A methionine lies among alanines and a leucine on the helical face of this MerR-family DNA-binding transcriptional regulator from Lactobacillales, forming a greasy patch bordered by glutamates.

The target sequence: MNIKEAAEKTGLSNDTIRYYERIGLIMPVARKENHLRDFNERNIRQLDFAKTMRNAGMSVERLREYVGMVFEDDPETIPARKALLIEQAEEMQERIDKMQAAHDHLLYKVENYESHMRKAEDDLEKEK

The starting 93-residue minibinder: NIPRELLNVYRVKFPFRVRVLEIRDEAGIDDPELIAKYYKRMIEVSKEVLRKYGIKPLNLKESDREAFEEAKKELKEKLEEILEEFKEEIKAR

The two are predicted to dock like this:
């Protein structure tokens, strides 16, 4: 199928599809005799996967590593693929922990408003 | 741990794949079959190195720890050779 059809099937723009191929997030796409891209079902699955993982926050570098192992089409890569996904999950957990700490701190400020916010308000009056 | 050490062996080839793409762009080459050829060679070499060092990805053992550093070193050397061959093929065009 041509790039317009691939874009319709994946919900990606033509520019995004060309970008994903250029930077190695999908395997090289075959060319027709007229030199236009000829996407097959495997290419579409690769585009859908890349879109999903990017939307889930996986970095380009990590996604490149993961798809490189998946596209080898060898079950021997499965333990390494799992290890990479665990690394991704650990990084996400670190971000969750930081957000949780910030959330908890805001609630602490709310609970202690009379002791903290009143002091800040009083300090403004002291400038007088 | 042992699966992360295996991941680190596979990781050795990804910078080389990126270099192949960068060199393609610098040369203005639009030949996906050429890129796929070199990707396949890099895959074949990584399988050869794992086999040579007795690393079995589906049956990892603690004794494999001793082999991972040497496997990574040899894989890197072989991938450097493949990348040089790619550069020479690009120059010939």
């Amino acid at each position: 199928m041509n790039i317009k059809e691939a874009a319709e099937k994946t919900g990606l723009s033509n520019d995004t599809i060309r970008y994903y191929e250029r930077i190695g997030l999908i395997m090289p796409v075959a060319r027709k005799e007229n030199h236009l891209r000829d996407f097959n079902e495997r290419n579409i699955r690769q585009l859908d996967f890349a879109k999903t993982m990017r939307n889930a926050g996986m970095s380009v570098e990590r996604l490149r590593e993961y798809v490189g192992m998946v596209f080898e089409d060898d079950p021997e890569t499965i333990p390494a693929r799992k290890a990479l996904l665990i690394e991704q999950a650990e990084e996400m957990q670190e971000r969750i922990d930081k957000m949780q700490a910030a959330h908890d701190h805001l609630l602490y400020k709310v609970e202690n408003y009379e002791s903290h916010m009143r002091k800040a308000e009083d300090d403004l009056e002291k400038e007088k | 741990n042992i699966p992360r050490e295996l991941l680190n062996v596979y990781r050795v080839k990804f910078p080389f794949r990126v270099r192949v793409l960068e060199i393609r762009d610098e040369a203005g080459i639009d030949d996906p079959e050429l890129i796929a050829k070199y990707y396949k060679r890099m895959i074949e070499v990584s399988k050869e190195v794992l086999r040579k060092y007795g690393i079995k990805p589906l049956n990892l053992k603690e004794s494999d720890r001793e082999a991972f550093e040497e496997a990574k070193k040899e894989l890197k050397e072989k991938l450097e050779e493949i990348l040089e061959e790619f550069k020479e093929e690009i120059k010939a065009r």

That methionine is the target's Met69, and the binder's first helix lies across it. The second helix reaches target Met27 and Pro28, and the following loop meets target Glu76 and Pro79. Each candidate makes swaps in the best binder so far, called the parent. Nothing here has been tested at the bench: structures and binding effects alike are computed.

What happens on changing proline 3 to arginine, leucine 7 to asparagine and aspartate 30 to threonine? The candidate is predicted to bind far more weakly, with no reliable pose. In the parent, first-helix Leu7 nestles among target Met69, Ala80, Ala83 and Leu84, Pro3 grazes the surface, and loop residue Asp30 pairs with target Arg31. Burying a polar asparagine is a plausible cause, though not an isolated one.

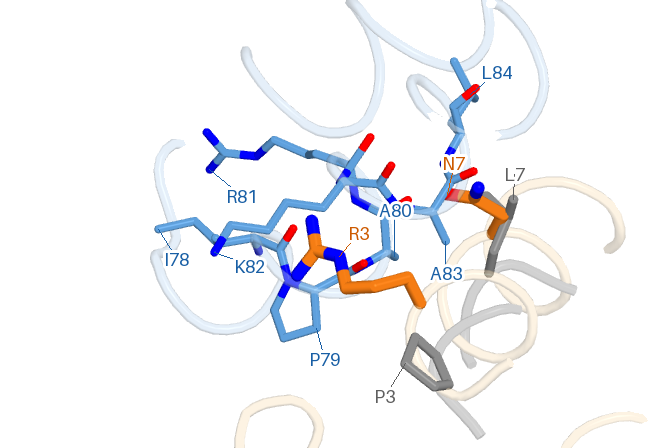
Leucine 7 to asparagine and proline 3 to arginine, overlaid on the parent's pose near target Ala80 and Ala83, with old side chains gray, new ones orange and target residues blue. These views use one predicted model apiece and draw its polar contacts as dashes; the text goes by what most predictions agree on, which may be fewer bonds.

How about tyrosine 10 to glycine alone? This is predicted to weaken binding greatly, leaving the binder's placement uncertain. The first-helix ring covers target Met69, Thr77 and Ala80; glycine probably leaves a hole and loosens the helix.

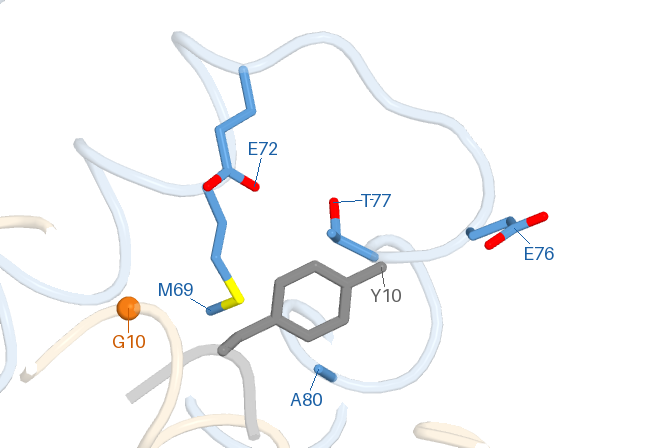
Tyrosine 10 to glycine, beside target Met69, Thr77 and Ala80.

What comes of alanine 36 to lysine, tyrosine 39 to tryptophan, glutamate 48 to lysine and aspartate 64 to glutamine? The predicted effect is positive, and this becomes the parent. On the second helix, Lys36 presses against target Pro28, which alanine only brushes, and hydrogen-bonds to its backbone. Trp39 keeps tyrosine's contact with target Met27 and adds Pro28. Positions 48 and 64 make no lasting contact, so fuller coverage of this nonpolar loop is the likeliest explanation.

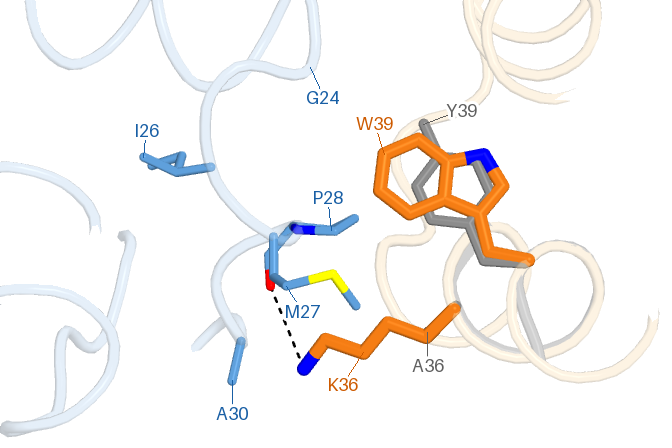
Tyrosine 39 to tryptophan and alanine 36 to lysine, by target Met27 and Pro28.

And leucine 7 to phenylalanine, tyrosine 10 to phenylalanine, arginine 11 to tyrosine and aspartate 25 to glutamate? Together they are predicted to be very harmful, and no trustworthy pose emerges. Phenylalanine may crowd Leu7's niche, and tyrosine cannot reproduce Arg11's salt bridges to target Glu65 and Glu87. Position 25, paired with target Arg22 in the parent, at least keeps its charge.

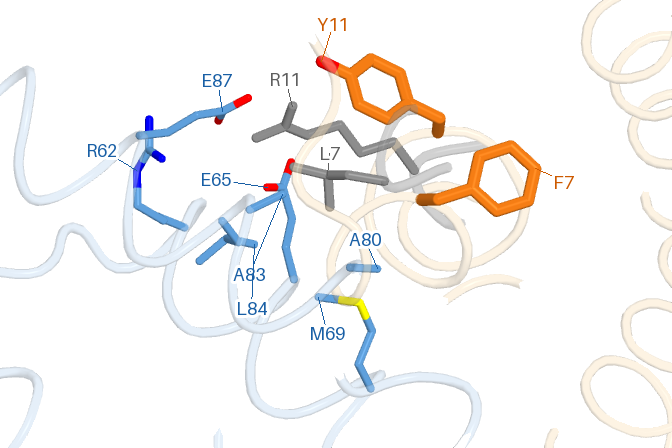
Arginine 11 to tyrosine and leucine 7 to phenylalanine, overlaid on the parent's pose near target Glu65, Met69 and Glu87.

What does isoleucine 43 to asparagine do? It is predicted to strengthen binding and is carried forward. Both side chains rest on target Glu72 from the second helix, so the contacts do not explain the gain.

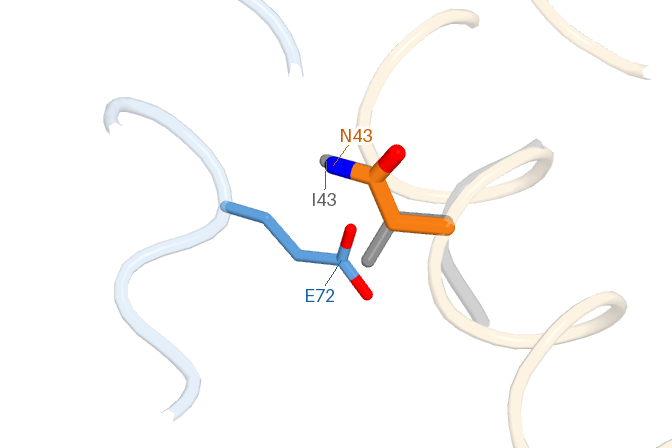
Isoleucine 43 to asparagine, next to target Glu72.

How do leucine 7 to phenylalanine, lysine 13 to glutamine, leucine 21 to valine and asparagine 43 to glycine fare? They are predicted to diminish binding sharply, with no dependable pose. The swaps remove the charge that pairs Lys13 with target Glu72, shorten the side chain lying on target Ile23, and put glycine in a helix. Phe7 again accompanies a collapse, but its own share is unknown.

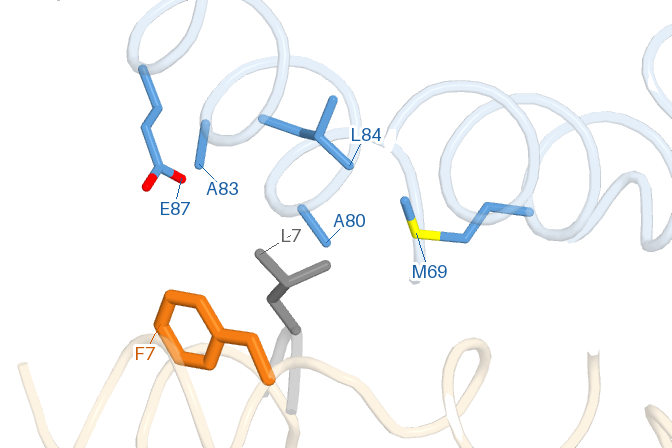
Leucine 7 to phenylalanine, among target Met69, Ala80, Ala83 and Leu84.

What about arginine 4 to valine, valine 18 to isoleucine and lysine 47 to glutamine? This candidate is predicted to bind more weakly. Val4 gives up the first helix's Arg4 salt bridges to target Glu87 and Glu90, while Gln47 trades a salt bridge with target Asp74 for a hydrogen bond. Ile18 sits more snugly on target Arg64, apparently too little to repay the lost charge pairs.

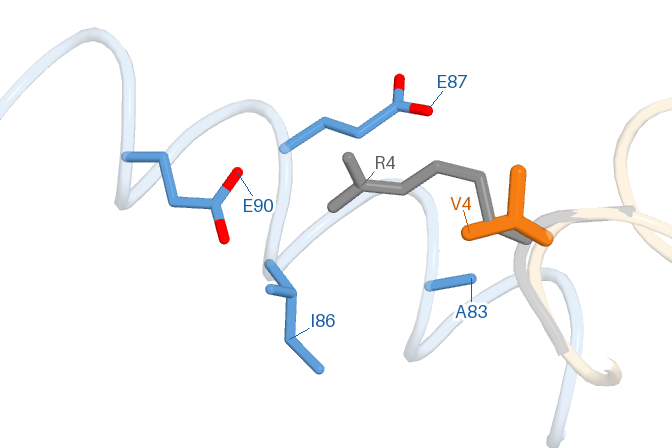
Arginine 4 to valine, near target Ala83, Glu87 and Glu90.

Where does lysine 13 to tyrosine lead? The swap is predicted to be harmless, and the parent stays. Tyrosine loses the salt bridge to target Glu72, but binder Arg17, one helical turn along, picks it up and may compensate.

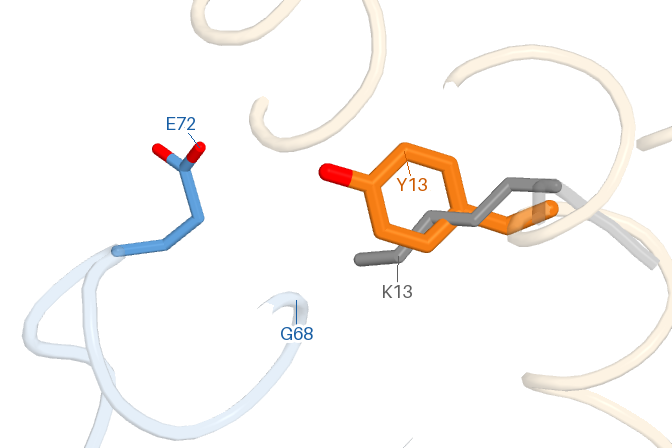
Lysine 13 to tyrosine, beside target Gly68 and Glu72.

What follows from lysine 78 to glutamate? Predicted binding is about the same, and the swap is not kept. Neither side chain steadily touches the target from this third-helix position, which probably makes the charge reversal unimportant.

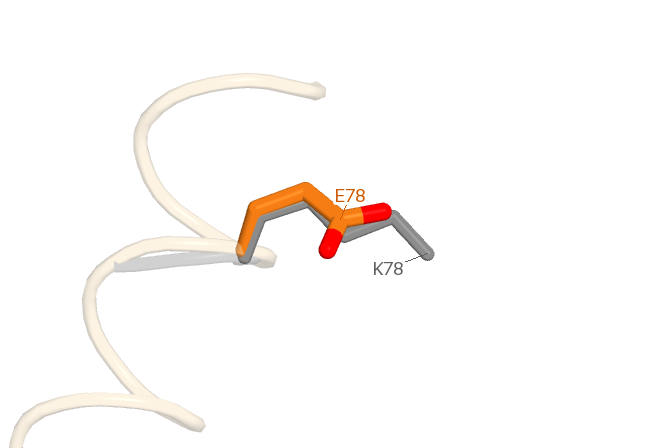
Lysine 78 to glutamate, with no target residue near enough to draw.

And proline 3 to glutamine? The predicted effect is neutral, so the parent stands. Both residues merely skim target Pro79 and Ala83, suggesting little is at stake at this tip of the first helix.

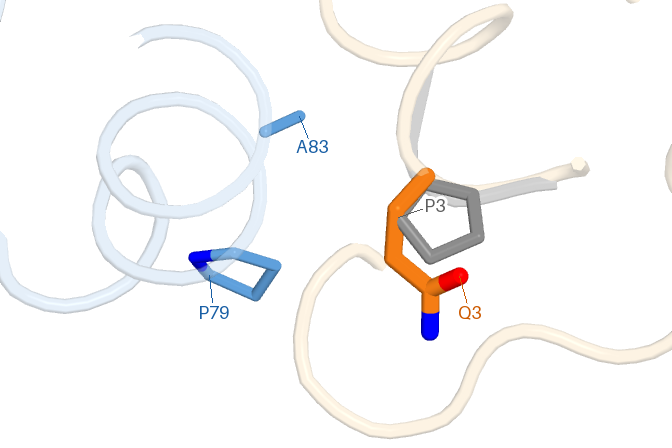
Proline 3 to glutamine, by target Pro79 and Ala83.

What if a candidate combines arginine 4 to tryptophan, leucine 21 to asparagine, lysine 36 to tyrosine and lysine 47 to tyrosine? It is predicted to bind much more weakly and cannot be placed with confidence. Aromatic rings cannot replace the salt bridges to target Glu87, Glu90 and Asp74, and packing against target Ile23, Met27 and Pro28 may suffer too.

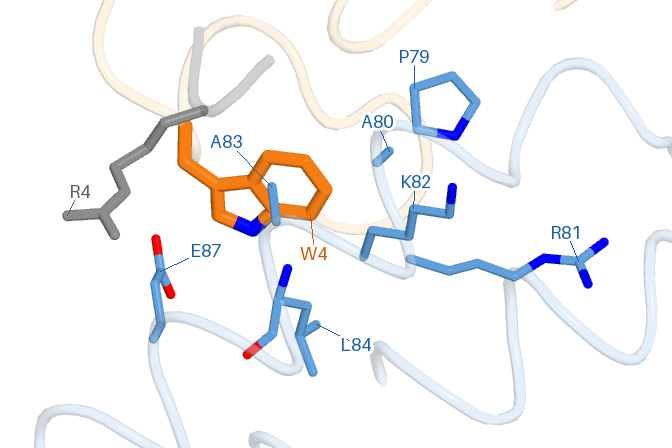
Arginine 4 to tryptophan, overlaid on the parent's pose near target Ala83 and Glu87.

How does phenylalanine 14 to asparagine turn out? Predicted binding hardly moves, and the parent is retained. Asparagine still leans on target Glu65 but lets go of Gly68, so this first-helix position seems not to need a large nonpolar ring.

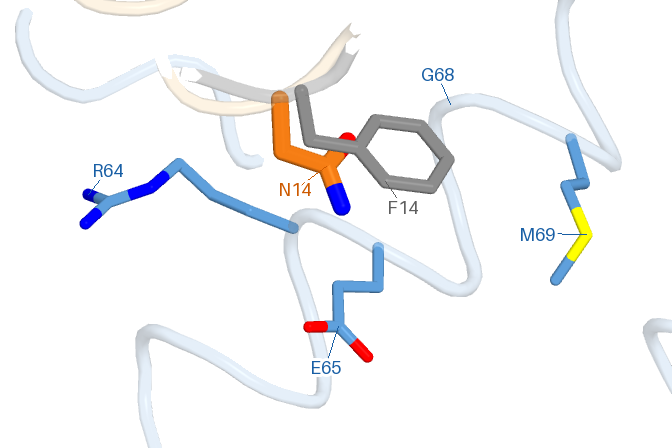
Phenylalanine 14 to asparagine, near target Glu65 and Gly68.

What results from lysine 13 to arginine, arginine 24 to tryptophan, aspartate 25 to glutamine and leucine 58 to glutamate? The predicted effect is strongly negative. Arg13 preserves the bridge to target Glu72, and Gln25 takes over hydrogen bonding to the backbone of target Arg22 as Trp24 settles on target Pro28. The clearest loss is in the binder's loop, where Glu58 abandons leucine's contacts with target Glu76 and Pro79, perhaps because the two glutamates repel.

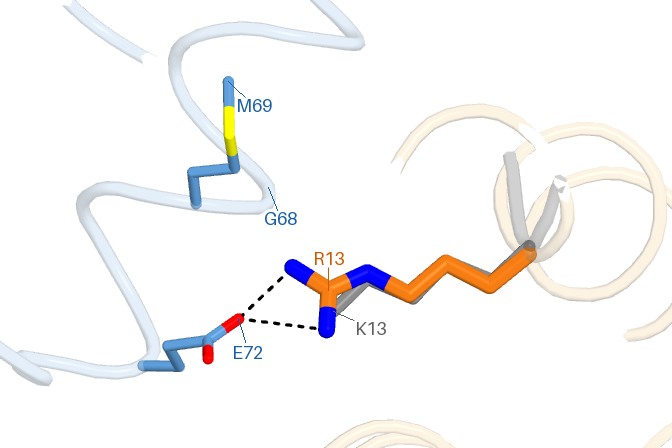
Lysine 13 to arginine, beside target Gly68, Met69 and Glu72.

How about leucine 7 to methionine, tyrosine 10 to phenylalanine, arginine 11 to leucine and phenylalanine 14 to methionine? The set is predicted to weaken binding. Phe10 retains tyrosine's partners, and Met14 lies against target Arg64 and Glu65. However, Met7 misses target Met69, Leu11 forfeits the bridges to target Glu65 and Glu87, and binder Leu6 slips off target Ala80. Any of these losses could contribute.

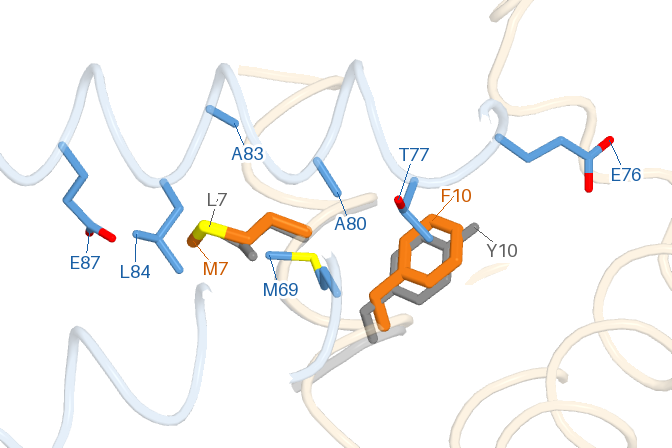
Leucine 7 to methionine and tyrosine 10 to phenylalanine, around target Met69, Thr77 and Ala80.

What happens with tyrosine 10 to glutamate, phenylalanine 14 to tyrosine, valine 18 to threonine and aspartate 25 to phenylalanine? They are predicted to be severely harmful, yielding no credible pose. Val18 and Asp25 only brush the target in this parent, and position 14 has tolerated change. Suspicion therefore falls on Glu10, which substitutes a charge for the ring covering target Met69.

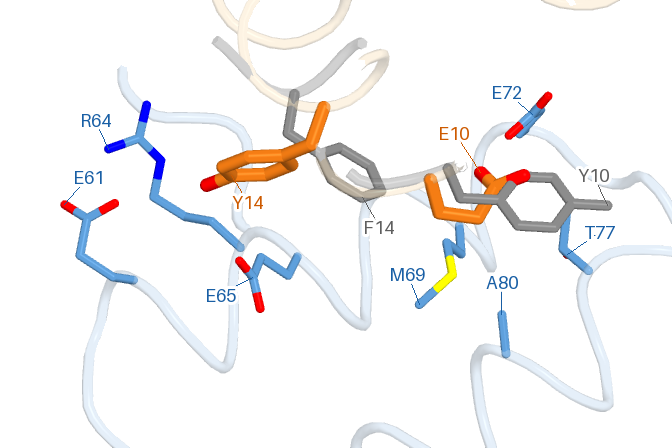
Tyrosine 10 to glutamate and phenylalanine 14 to tyrosine, near target Glu65, Met69 and Thr77.

What does leucine 58 to arginine bring? It is predicted to diminish binding. Leucine rests on target Glu76 and Pro79, whereas arginine only grazes target Pro75, Glu76 and Ile78. As with glutamate here, the packing goes, suggesting that nonpolar fit matters more than either charge.

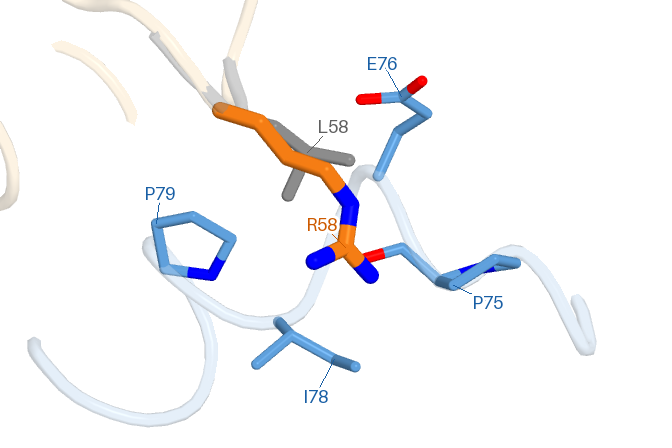
Leucine 58 to arginine, by target Glu76 and Pro79.

How do phenylalanine 14 to histidine, proline 15 to arginine and asparagine 43 to isoleucine play out? They are predicted to boost binding, and all are kept. His14 shifts from target Gly68 to Arg64 while holding Glu65, and binder Arg17 now meets target Gly68 and hydrogen-bonds to the backbone of target Gly24. Arg15 has no steady partner, though removing proline may improve the helix. Ile43 still touches target Glu72; since asparagine does better when compared alone, the gain probably comes from the other swaps.

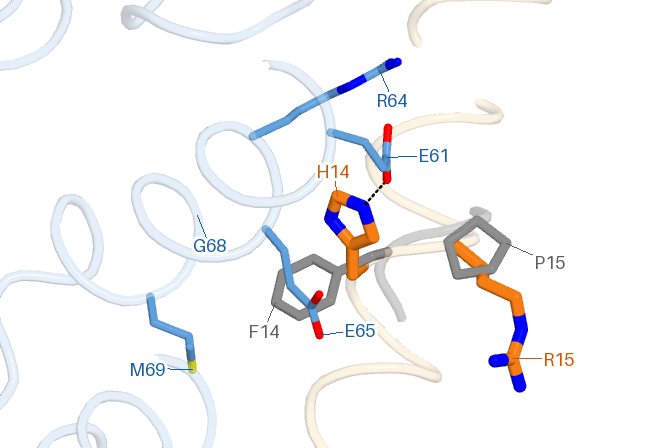
Phenylalanine 14 to histidine and proline 15 to arginine, near target Arg64, Glu65 and Gly68.

That candidate is the best overall, predicted to bind far more tightly than the start. It carries His14, Arg15, Lys36, Trp39, Lys48 and Gln64, with position 43 back at isoleucine.

Its sequence: NIPRELLNVYRVKHRFRVRVLEIRDEAGIDDPELIKKYWKRMIEVSKKVLRKYGIKPLNLKESQREAFEEAKKELKEKLEEILEEFKEEIKAR

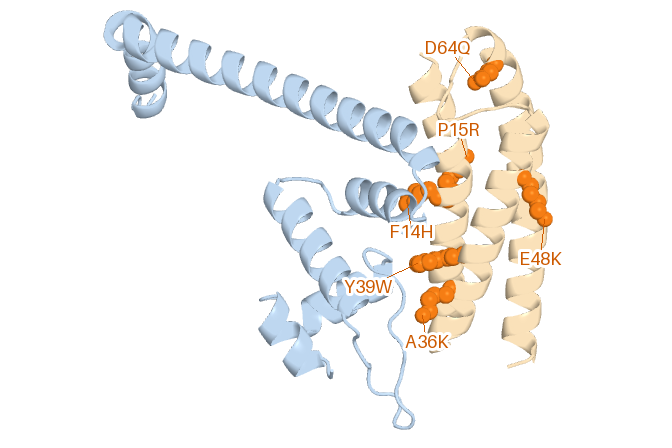
The whole final complex, with the target pale blue, the binder pale orange and side chains that differ from the start as orange spheres.

The predictions favor a binder with a close-fitting nonpolar core: Leu7 and a ring at position 10, covering the target's Met69 patch. Around it they favor positive side chains facing the target's acids, with Arg4 toward Glu87 and Glu90, Arg11 toward Glu65 and Glu87, and Lys47 toward Asp74. Binder Lys36 and Trp39 supply broad packing over target Met27 and Pro28, and binder Leu58 gives nonpolar contact at target Pro79. Of these, only Tyr10 and Leu58 are tested by single swaps; the rest are inferred from combinations.

Binder positions 3, 13, 14 and 78 allow some freedom. The predictions discourage removing the ring at 10, charging position 58, and combinations that put a polar or bulkier residue at 7 or strip positive charges from the rim.